Designing a minibinder against a Zhihengliuella Zn-dependent protease

The target is a Zn-dependent protease from Zhihengliuella.

Target sequence: MAGIKRDPESLLPVIVDEAQADALVAGDDPCDAVVVHIAREQYREAAELVAETRLADPQNIRMRMLDTDLQRAMGKADAAISRLRALLEEFKGSSHEPMLNQYLGILYYSVGDLTGAEHRFQRALDLHTAAGSTPRRAELARRSLEAVHRRASLVR

Starting binder sequence: MTEEEREKLKLLLLQAFIEVARDAFGADSDEFKEIKAELEKRAETISDEELKAKQKRVIKGVLSQFN

This is the structural model for those sequences.
């Protein structure tokens, strides 16, 4: 996403170009707009797009995942984990499984469950490998594992 | 869109928005209660232009659920 980078320590999206982020909000993909709104702490705006998508496109998997990310951002990480686990089970075996494992790993990481995070990121990486994904597509999973291992070494 | 359809669409949007806000803020929080009241007020004043834009997206999704 132009104007958005994933912070290497928090693993959360951060805006690096405000004009490009504004273009994402004005664009045609409500999921991109929600990513920007959450990064800007514009939670009402994010919730509106999530609600509209529940009605307009209820099987938009990316938006259903972003719904749980909104809960995490609002401090409801345990509920977000429960909902994302249920979503992953619903789409088990689908092409969405790597993305869902990746984001579930980020949820565990955000609450300091480094064992759970590592398991989810490794699963995402294994799924990318099995699918023959390019190294670029698997890069977030690899960098996320690196972040987990760095953070785990600091605790020890 | 008929007046009846417009009012039903407003209600659907309001209910969905309140549900998402309840999940995000927590049902018992002061923040949710404030947001819920604001959403209810805003739904009464939504412009026809804004409602038409939402109608196109929402009706497409609703129809696909019944096929």
């Amino acid at each position: 996403m132009a104007g958005i980078k994933r912070d290497p320590e928090s693993l959360l999206p951060v805006i690096v170009d405000e004009a490009q982020a504004d273009a994402l909000v004005a664009g045609d993909d409500p999921c991109d707009a929600v990513v920007v709104h959450i990064a800007r702490e514009q939670y009402r705006e994010a919730a509106e797009l999530v609600a509209e998508t529940r009605l307009a496109d209820p099987q938009n998997i990316r938006m259903r995942m972003l719904d749980t990310d909104l809960q995490r951002a609002m401090g409801k990480a345990d509920a977000a984990i429960s909902r994302l686990r249920a979503l992953l089970e619903e789409f088990k075996g689908s092409s969405h499984e790597p993305m869902l494992n990746q984001y579930l790993g980020i949820l565990y990481y955000s609450v300091g469950d480094l064992t759970g995070a590592e398991h989810r990121f490794q699963r995402a990486l294994d799924l990318h490998t099995a699918a023959g994904s390019t190294p670029r597509r698997a890069e977030l999973a690899r960098r996320s594992l690196e972040a987990v291992h760095r953070r785990a070494s600091l605790v020890r | 869109m008929t007046e009846e359809e417009r009012e039903k669409l407003k209600l659907l949007l309001l209910q969905a928005f309140i549900e998402v806000a309840r999940d995000a803020f927590g049902a018992d929080s002061d923040e949710f209660k404030e947001i819920k009241a604001e959403l209810e007020k805003r739904a009464e004043t939504i412009s026809d232009e804004e409602l038409k834009a939402k109608q196109k997206r929402v009706i497409k999704g609703v129809l696909s659920q019944f096929n």

All structures and binding effects here are computed, not measured, so they may be mistaken.

Round 1. What does K54Q, in helix 3 of the binder, do to the starting design?

Result: Predicted binding is much weaker. K54 forms salt bridges with the target's E48 and E52, whereas the glutamine variant cannot be placed reliably on the target. A neutral amide probably cannot replace the positive charge beside these acids. The starting sequence remains the working design.

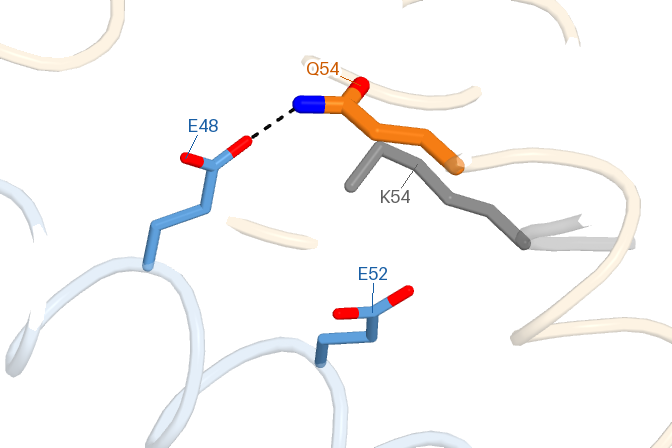
K54Q beside target E48 and E52, with the old side chain in gray, the new one in orange and target residues in blue. Only one of the repeated predictions is pictured each time, with dashes for its possible hydrogen bonds; the text follows the consensus of the predictions, so the two can differ.

Round 2. How does the binder fare with E19Q+F25D in helix 1?

Result: The pair underperforms badly in silico and is dropped. Beforehand, E19 makes a salt bridge with target R54 and F25 rests against target M74; afterwards, no dependable binding arrangement emerges. Removing a charge pair or putting a carboxylate against methionine could each be costly, and this round cannot separate them.

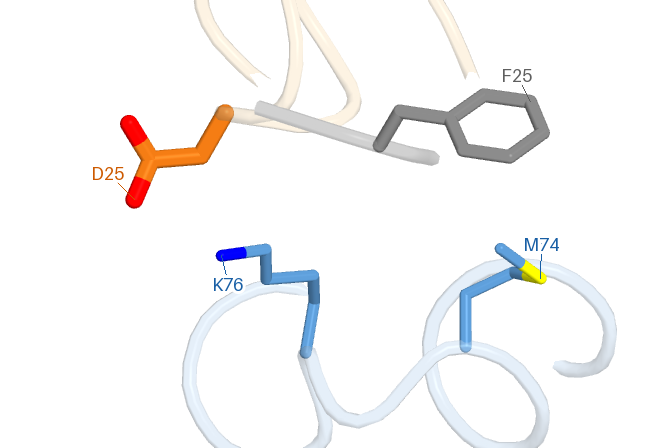
F25D near target M74 and K76, with the variant laid onto the earlier design's pose.

Round 3. What follows from A24L in binder helix 1?

Result: The mutation is predicted to boost binding. Alanine touches the target's L70 and M74, and leucine keeps both while reaching Q71, which suggests that it fills the space against this helix better. Elsewhere, binder F17 gains contact with target A51, and binder E19 loses its salt bridge to target R54. A24L joins the working design.

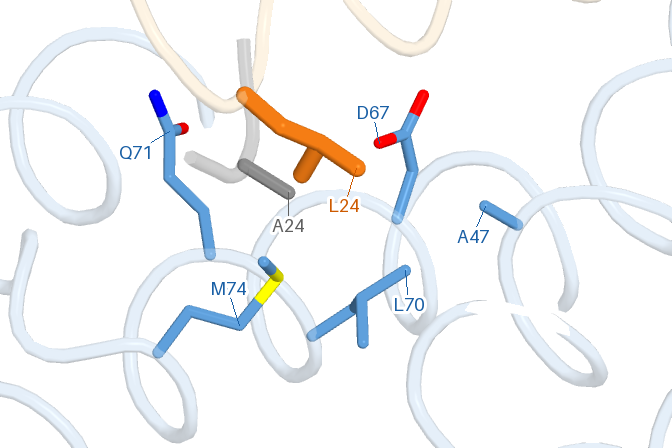
A24L among target A47, D67, L70, Q71 and M74.

Round 4. What happens with L24F at the same binder position?

Result: The predicted effect is strongly negative. Leucine fits against target L70, Q71 and M74, but with phenylalanine the model finds no convincing complex. The site seems to welcome more bulk than alanine offers without accommodating a rigid aromatic ring. Leucine stays.

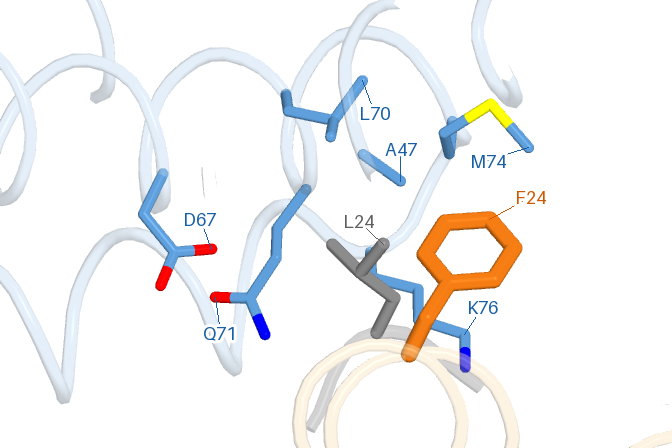
L24F with target A47, D67, L70, Q71, M74 and K76.

Round 5. How does F25D+I35Y, spanning binder helices 1 and 2, compare with the working design?

Result: Predicted binding is far weaker, and neither mutation is kept. In the working design F25 lies against target M74, while I35 has no consistent contact with the target. The variant has no trustworthy placement. F25D has now appeared in two such pairs, which casts suspicion on it, although it is not tested alone.

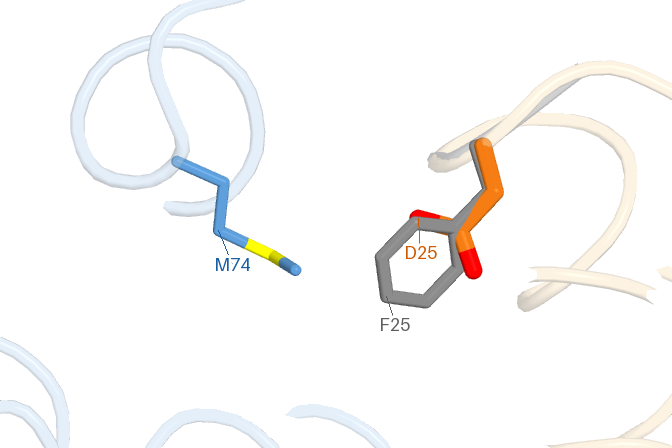
F25D beside target M74, with the variant superimposed on the earlier design's pose.

Round 6. What is the effect of V58L in binder helix 3?

Result: Predicted binding is about the same. Valine contacts target E52 and A56, and leucine adds L55. Meanwhile, binder L13 loses touch with that same L55, and binder F17 with target A51, so gains and losses may cancel. The working design keeps valine.

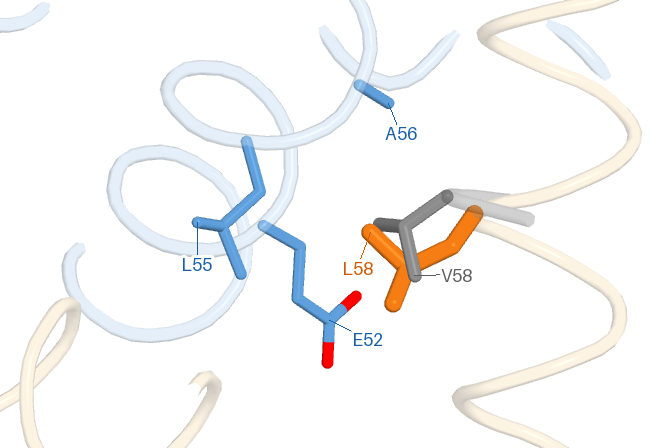
V58L next to target E52, L55 and A56.

Round 7. How does the design respond to L12W in binder helix 1?

Result: This variant underperforms in silico and is set aside. L12 only grazes target L55, whereas tryptophan sits against it, and binder R57 gains contact with target L49. However, binder L13 loses its own contact with L55. The large ring may displace its neighbour's packing more than it adds to the interface.

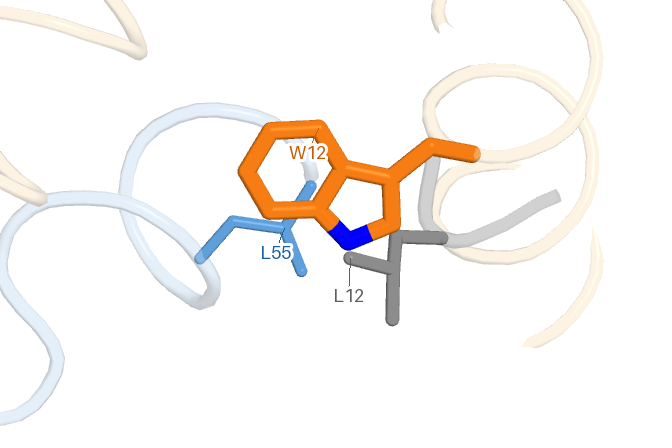
L12W beside target L55.

Round 8. What does K60R in binder helix 3 do?

Result: The predicted effect is roughly neutral. Lysine has no lasting partner on the target, while arginine lies against D28 in a target loop and forms a salt bridge with it. The new contact brings no evident benefit, perhaps because charge pairs exposed to water often contribute little. K60 is retained.

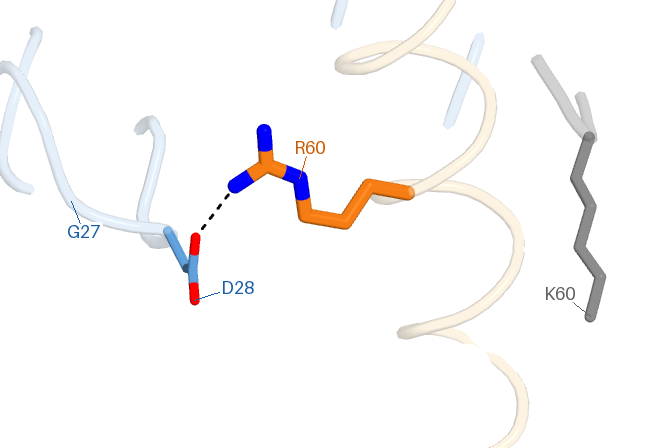
K60R near target G27 and D28, with the old binder laid onto the new pose.

Round 9. What comes of R42A in binder helix 2?

Result: The mutation is predicted to diminish binding, so it is not adopted. R42 sits close to the target's R44, another positive charge. Alanine removes that pairing and makes no steady contact of its own, and the binder takes up a different pose. Relieving repulsion would be expected to help, so the local contacts do not explain this outcome.

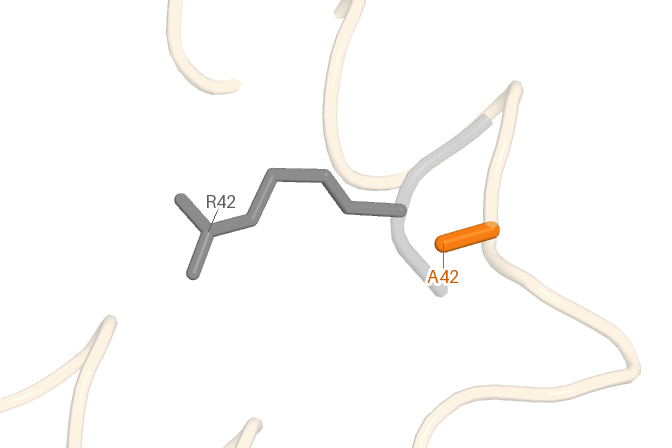
R42A, with the old binder laid onto the new pose and no target residue near enough to draw.

Round 10. How does L12I+E19Y in binder helix 1 turn out?

Result: The pair has a large negative predicted effect. In the working design, L12 just brushes target L55 and E19 just brushes target R54, yet the variant cannot be positioned with any certainty. Such light contacts explain little. Isoleucine suits helices less well than leucine, and tyrosine trades charge for bulk, but neither can be singled out. Both are discarded.

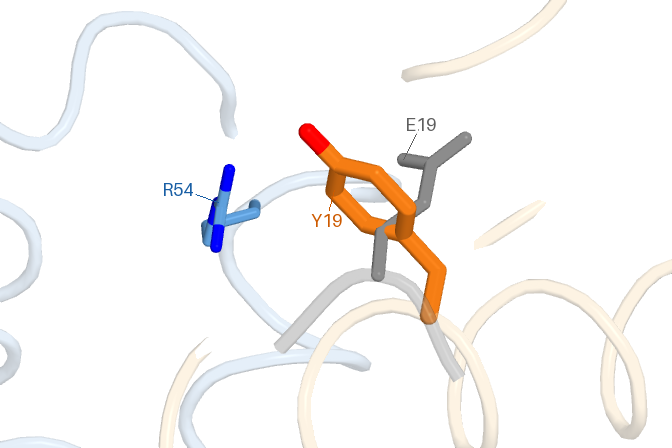
E19Y beside target R54.

Round 11. What changes with E50D in binder helix 3?

Result: The variant performs about level with the working design in silico. E50 lies near the like-charged target E48, and the shorter aspartate draws back from the target. Binder L12 and D23 gain contact with target L55 and R83, respectively. The nearness of the acids appears to cost little, and E50 stays.

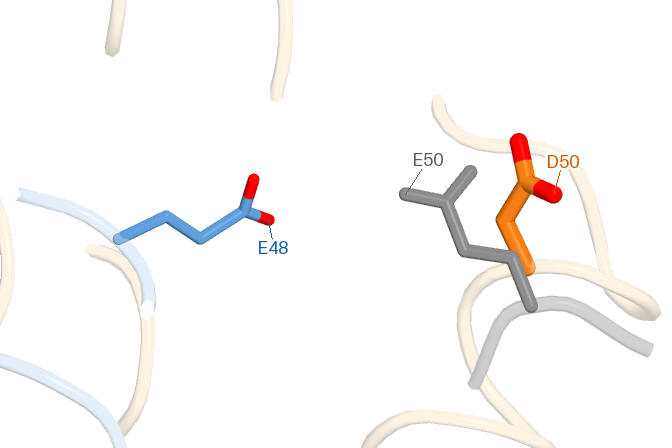
E50D near target E48.

Round 12. How does the binder fare with F17Q in helix 1?

Result: Predicted binding is stronger. Phenylalanine contacts target A47, E48 and A51, while glutamine keeps only A51. Binder L12, F25 and K54 gain packing with target L55, K76 and E52, respectively. Binder E38 loses its salt bridge to target R44, and binder E50 is no longer close to target E48. A slimmer, polar side chain may suit this charged neighbourhood and let the surrounding residues settle. F17Q is carried forward with A24L.

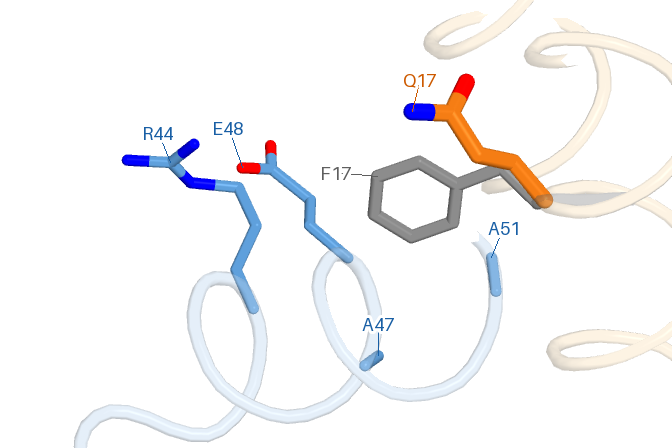
F17Q with target R44, A47, E48 and A51.

Round 13. What is the effect of L12W+R57Y, in binder helices 1 and 3?

Result: Together they are predicted to diminish binding sharply. Before the change, L12 meets target L55 and R57 lies along target L49 and E52; after it, no reliable complex is found. L12W was unfavorable alone in round 7, and tyrosine removes a positive charge beside an acid, so both may contribute. The working design is unchanged.

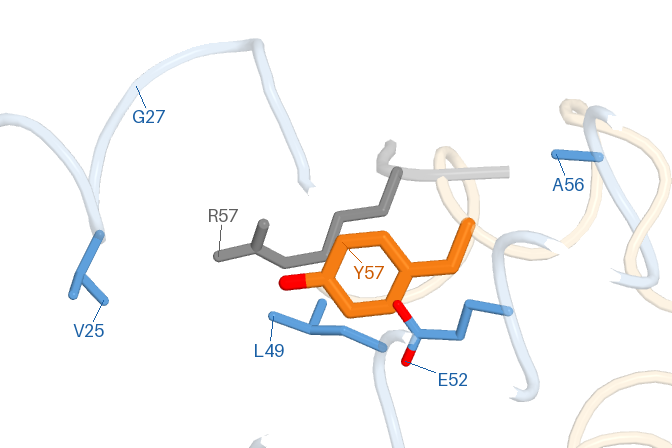
R57Y among target V25, G27, L49, E52 and A56, with the variant laid onto the earlier design's pose.

Round 14. What follows from L13K in binder helix 1?

Result: The variant underperforms by a wide margin in silico. Leucine makes a hydrophobic contact with target L55, and with lysine the binder's placement becomes uncertain. A likely reason is the cost of putting a charged group where nonpolar side chains meet. L13 is kept.

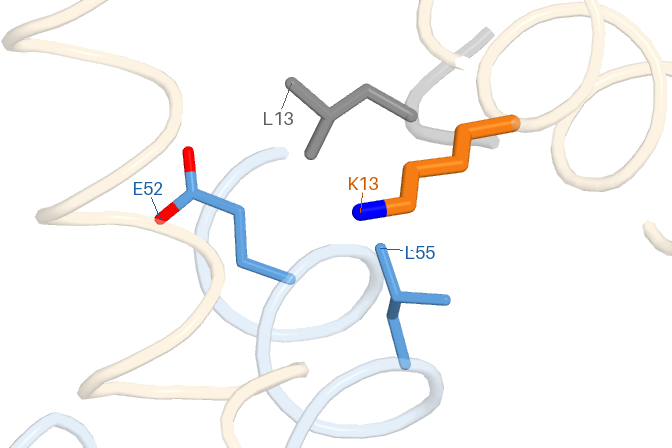
L13K near target E52 and L55, with the variant superimposed on the earlier design's pose.

Round 15. What does R42Q in binder helix 2 do?

Result: Predicted binding is essentially unchanged. R42 now lies against the like-charged target R44 and forms a salt bridge with target E48, whereas glutamine only skims R44. Binder E38 regains its bridge to R44, and binder D23 and V62 gain packing while F25, K54 and V58 lose some. Taken with round 9, this suggests that a longer polar side chain matters more here than charge, though the two rounds start from different designs. R42 remains.

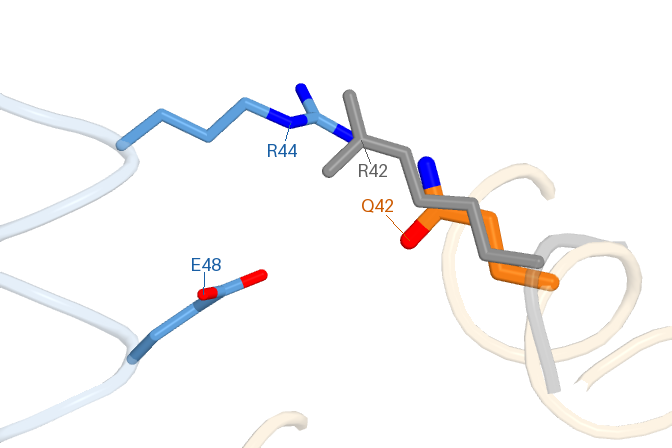
R42Q beside target R44 and E48.

Round 16. How does V58L+G61Q in binder helix 3 compare with the working design?

Result: It far outperforms the working design in silico. Position 58 keeps its contact with target E52 and exchanges A56 for L55. G61 scarcely reaches target L55 and A56, but glutamine nestles against P30, T53 and A56 and hydrogen-bonds to T53. Binder K60 gains a salt bridge with target D28, and binder D23 and V62 gain packing with target R83 and A56, respectively, while binder K54 loses packing with target E52.

V58L alone made little difference on an earlier design, which points toward Q61, both for its reach and because glutamine favors a helix more than glycine does. G61Q is not tested alone, however, so the benefit may need both. The pair enters the working design.

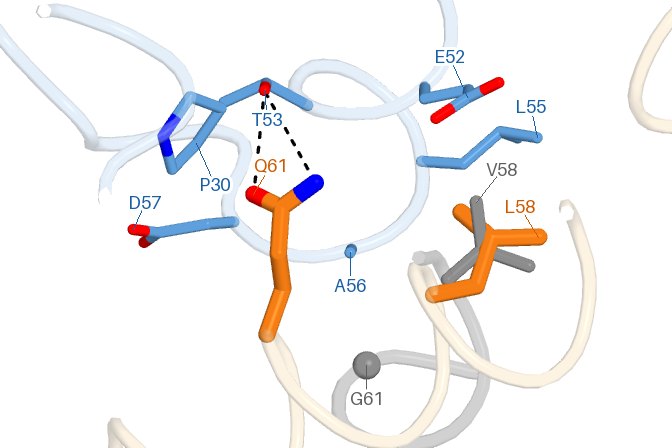
V58L+G61Q with target P30, E52, T53, L55, A56 and D57, the old binder laid onto the new pose.

Round 17. What does L24F in binder helix 1 do in this working design?

Result: Predicted binding is much weaker, as in round 4. L24 rests against target L70 and Q71 and has a backbone hydrogen bond with Q71, while the phenylalanine variant yields no credible arrangement. The same outcome in two backgrounds supports the idea of a limit on size or shape here. Leucine stays.

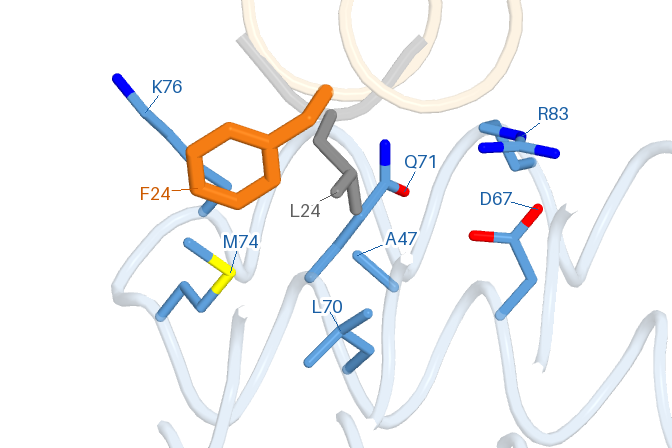
L24F among target A47, D67, L70, Q71, M74, K76 and R83.

The best design overall carries F17Q+A24L+V58L+G61Q. It far outperforms the starting binder in silico, and its interface is predicted with confidence.

Final binder sequence: MTEEEREKLKLLLLQAQIEVARDLFGADSDEFKEIKAELEKRAETISDEELKAKQKRLIKQVLSQFN

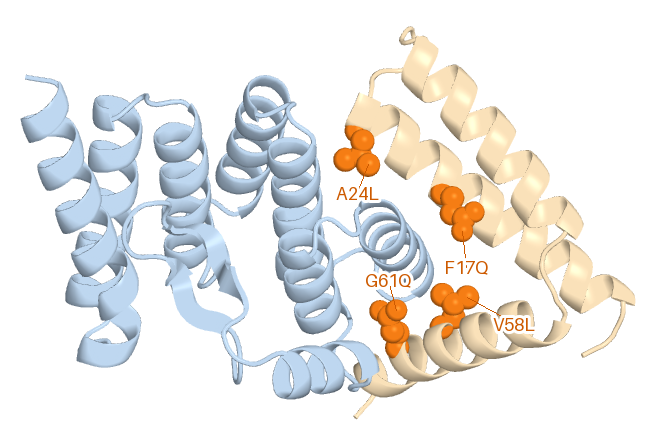
The whole final complex, with the target in pale blue, the binder in pale orange and the side chains that differ from the start as orange spheres.

For this target, the predictions favor a binder that engages mainly through helices 1 and 3. Helix 1 supplies a largely nonpolar face: L12, L13 and A16 gather around target L55, V20 meets target A47, V50, A51 and R54, and F25 covers target M74. Against target L70 and Q71, binder position 24 does better with leucine than with alanine or phenylalanine. Position 17 does better with glutamine than with phenylalanine, and binder D23 offers an acid to target R54 and R83.

On helix 3, the favored design sets positive charges against the target's acids, with K54 pairing with E48 and E52, and R57 with E52. It combines leucine at position 58, beside target L55, with glutamine at 61, hydrogen-bonded to target T53. Binder V62 and Q65 extend the interface around target A56. Lysine and arginine serve about equally at binder position 60, as do arginine and glutamine at position 42 in helix 2.

The predictions argue against neutral glutamine at binder position 54, lysine at 13, phenylalanine at 24, tryptophan at 12 and alanine at 42. Aspartate at 25 and tyrosine at 57 are also suspect, as are isoleucine at 12 and glutamine or tyrosine at 19, though these appear only in paired mutations.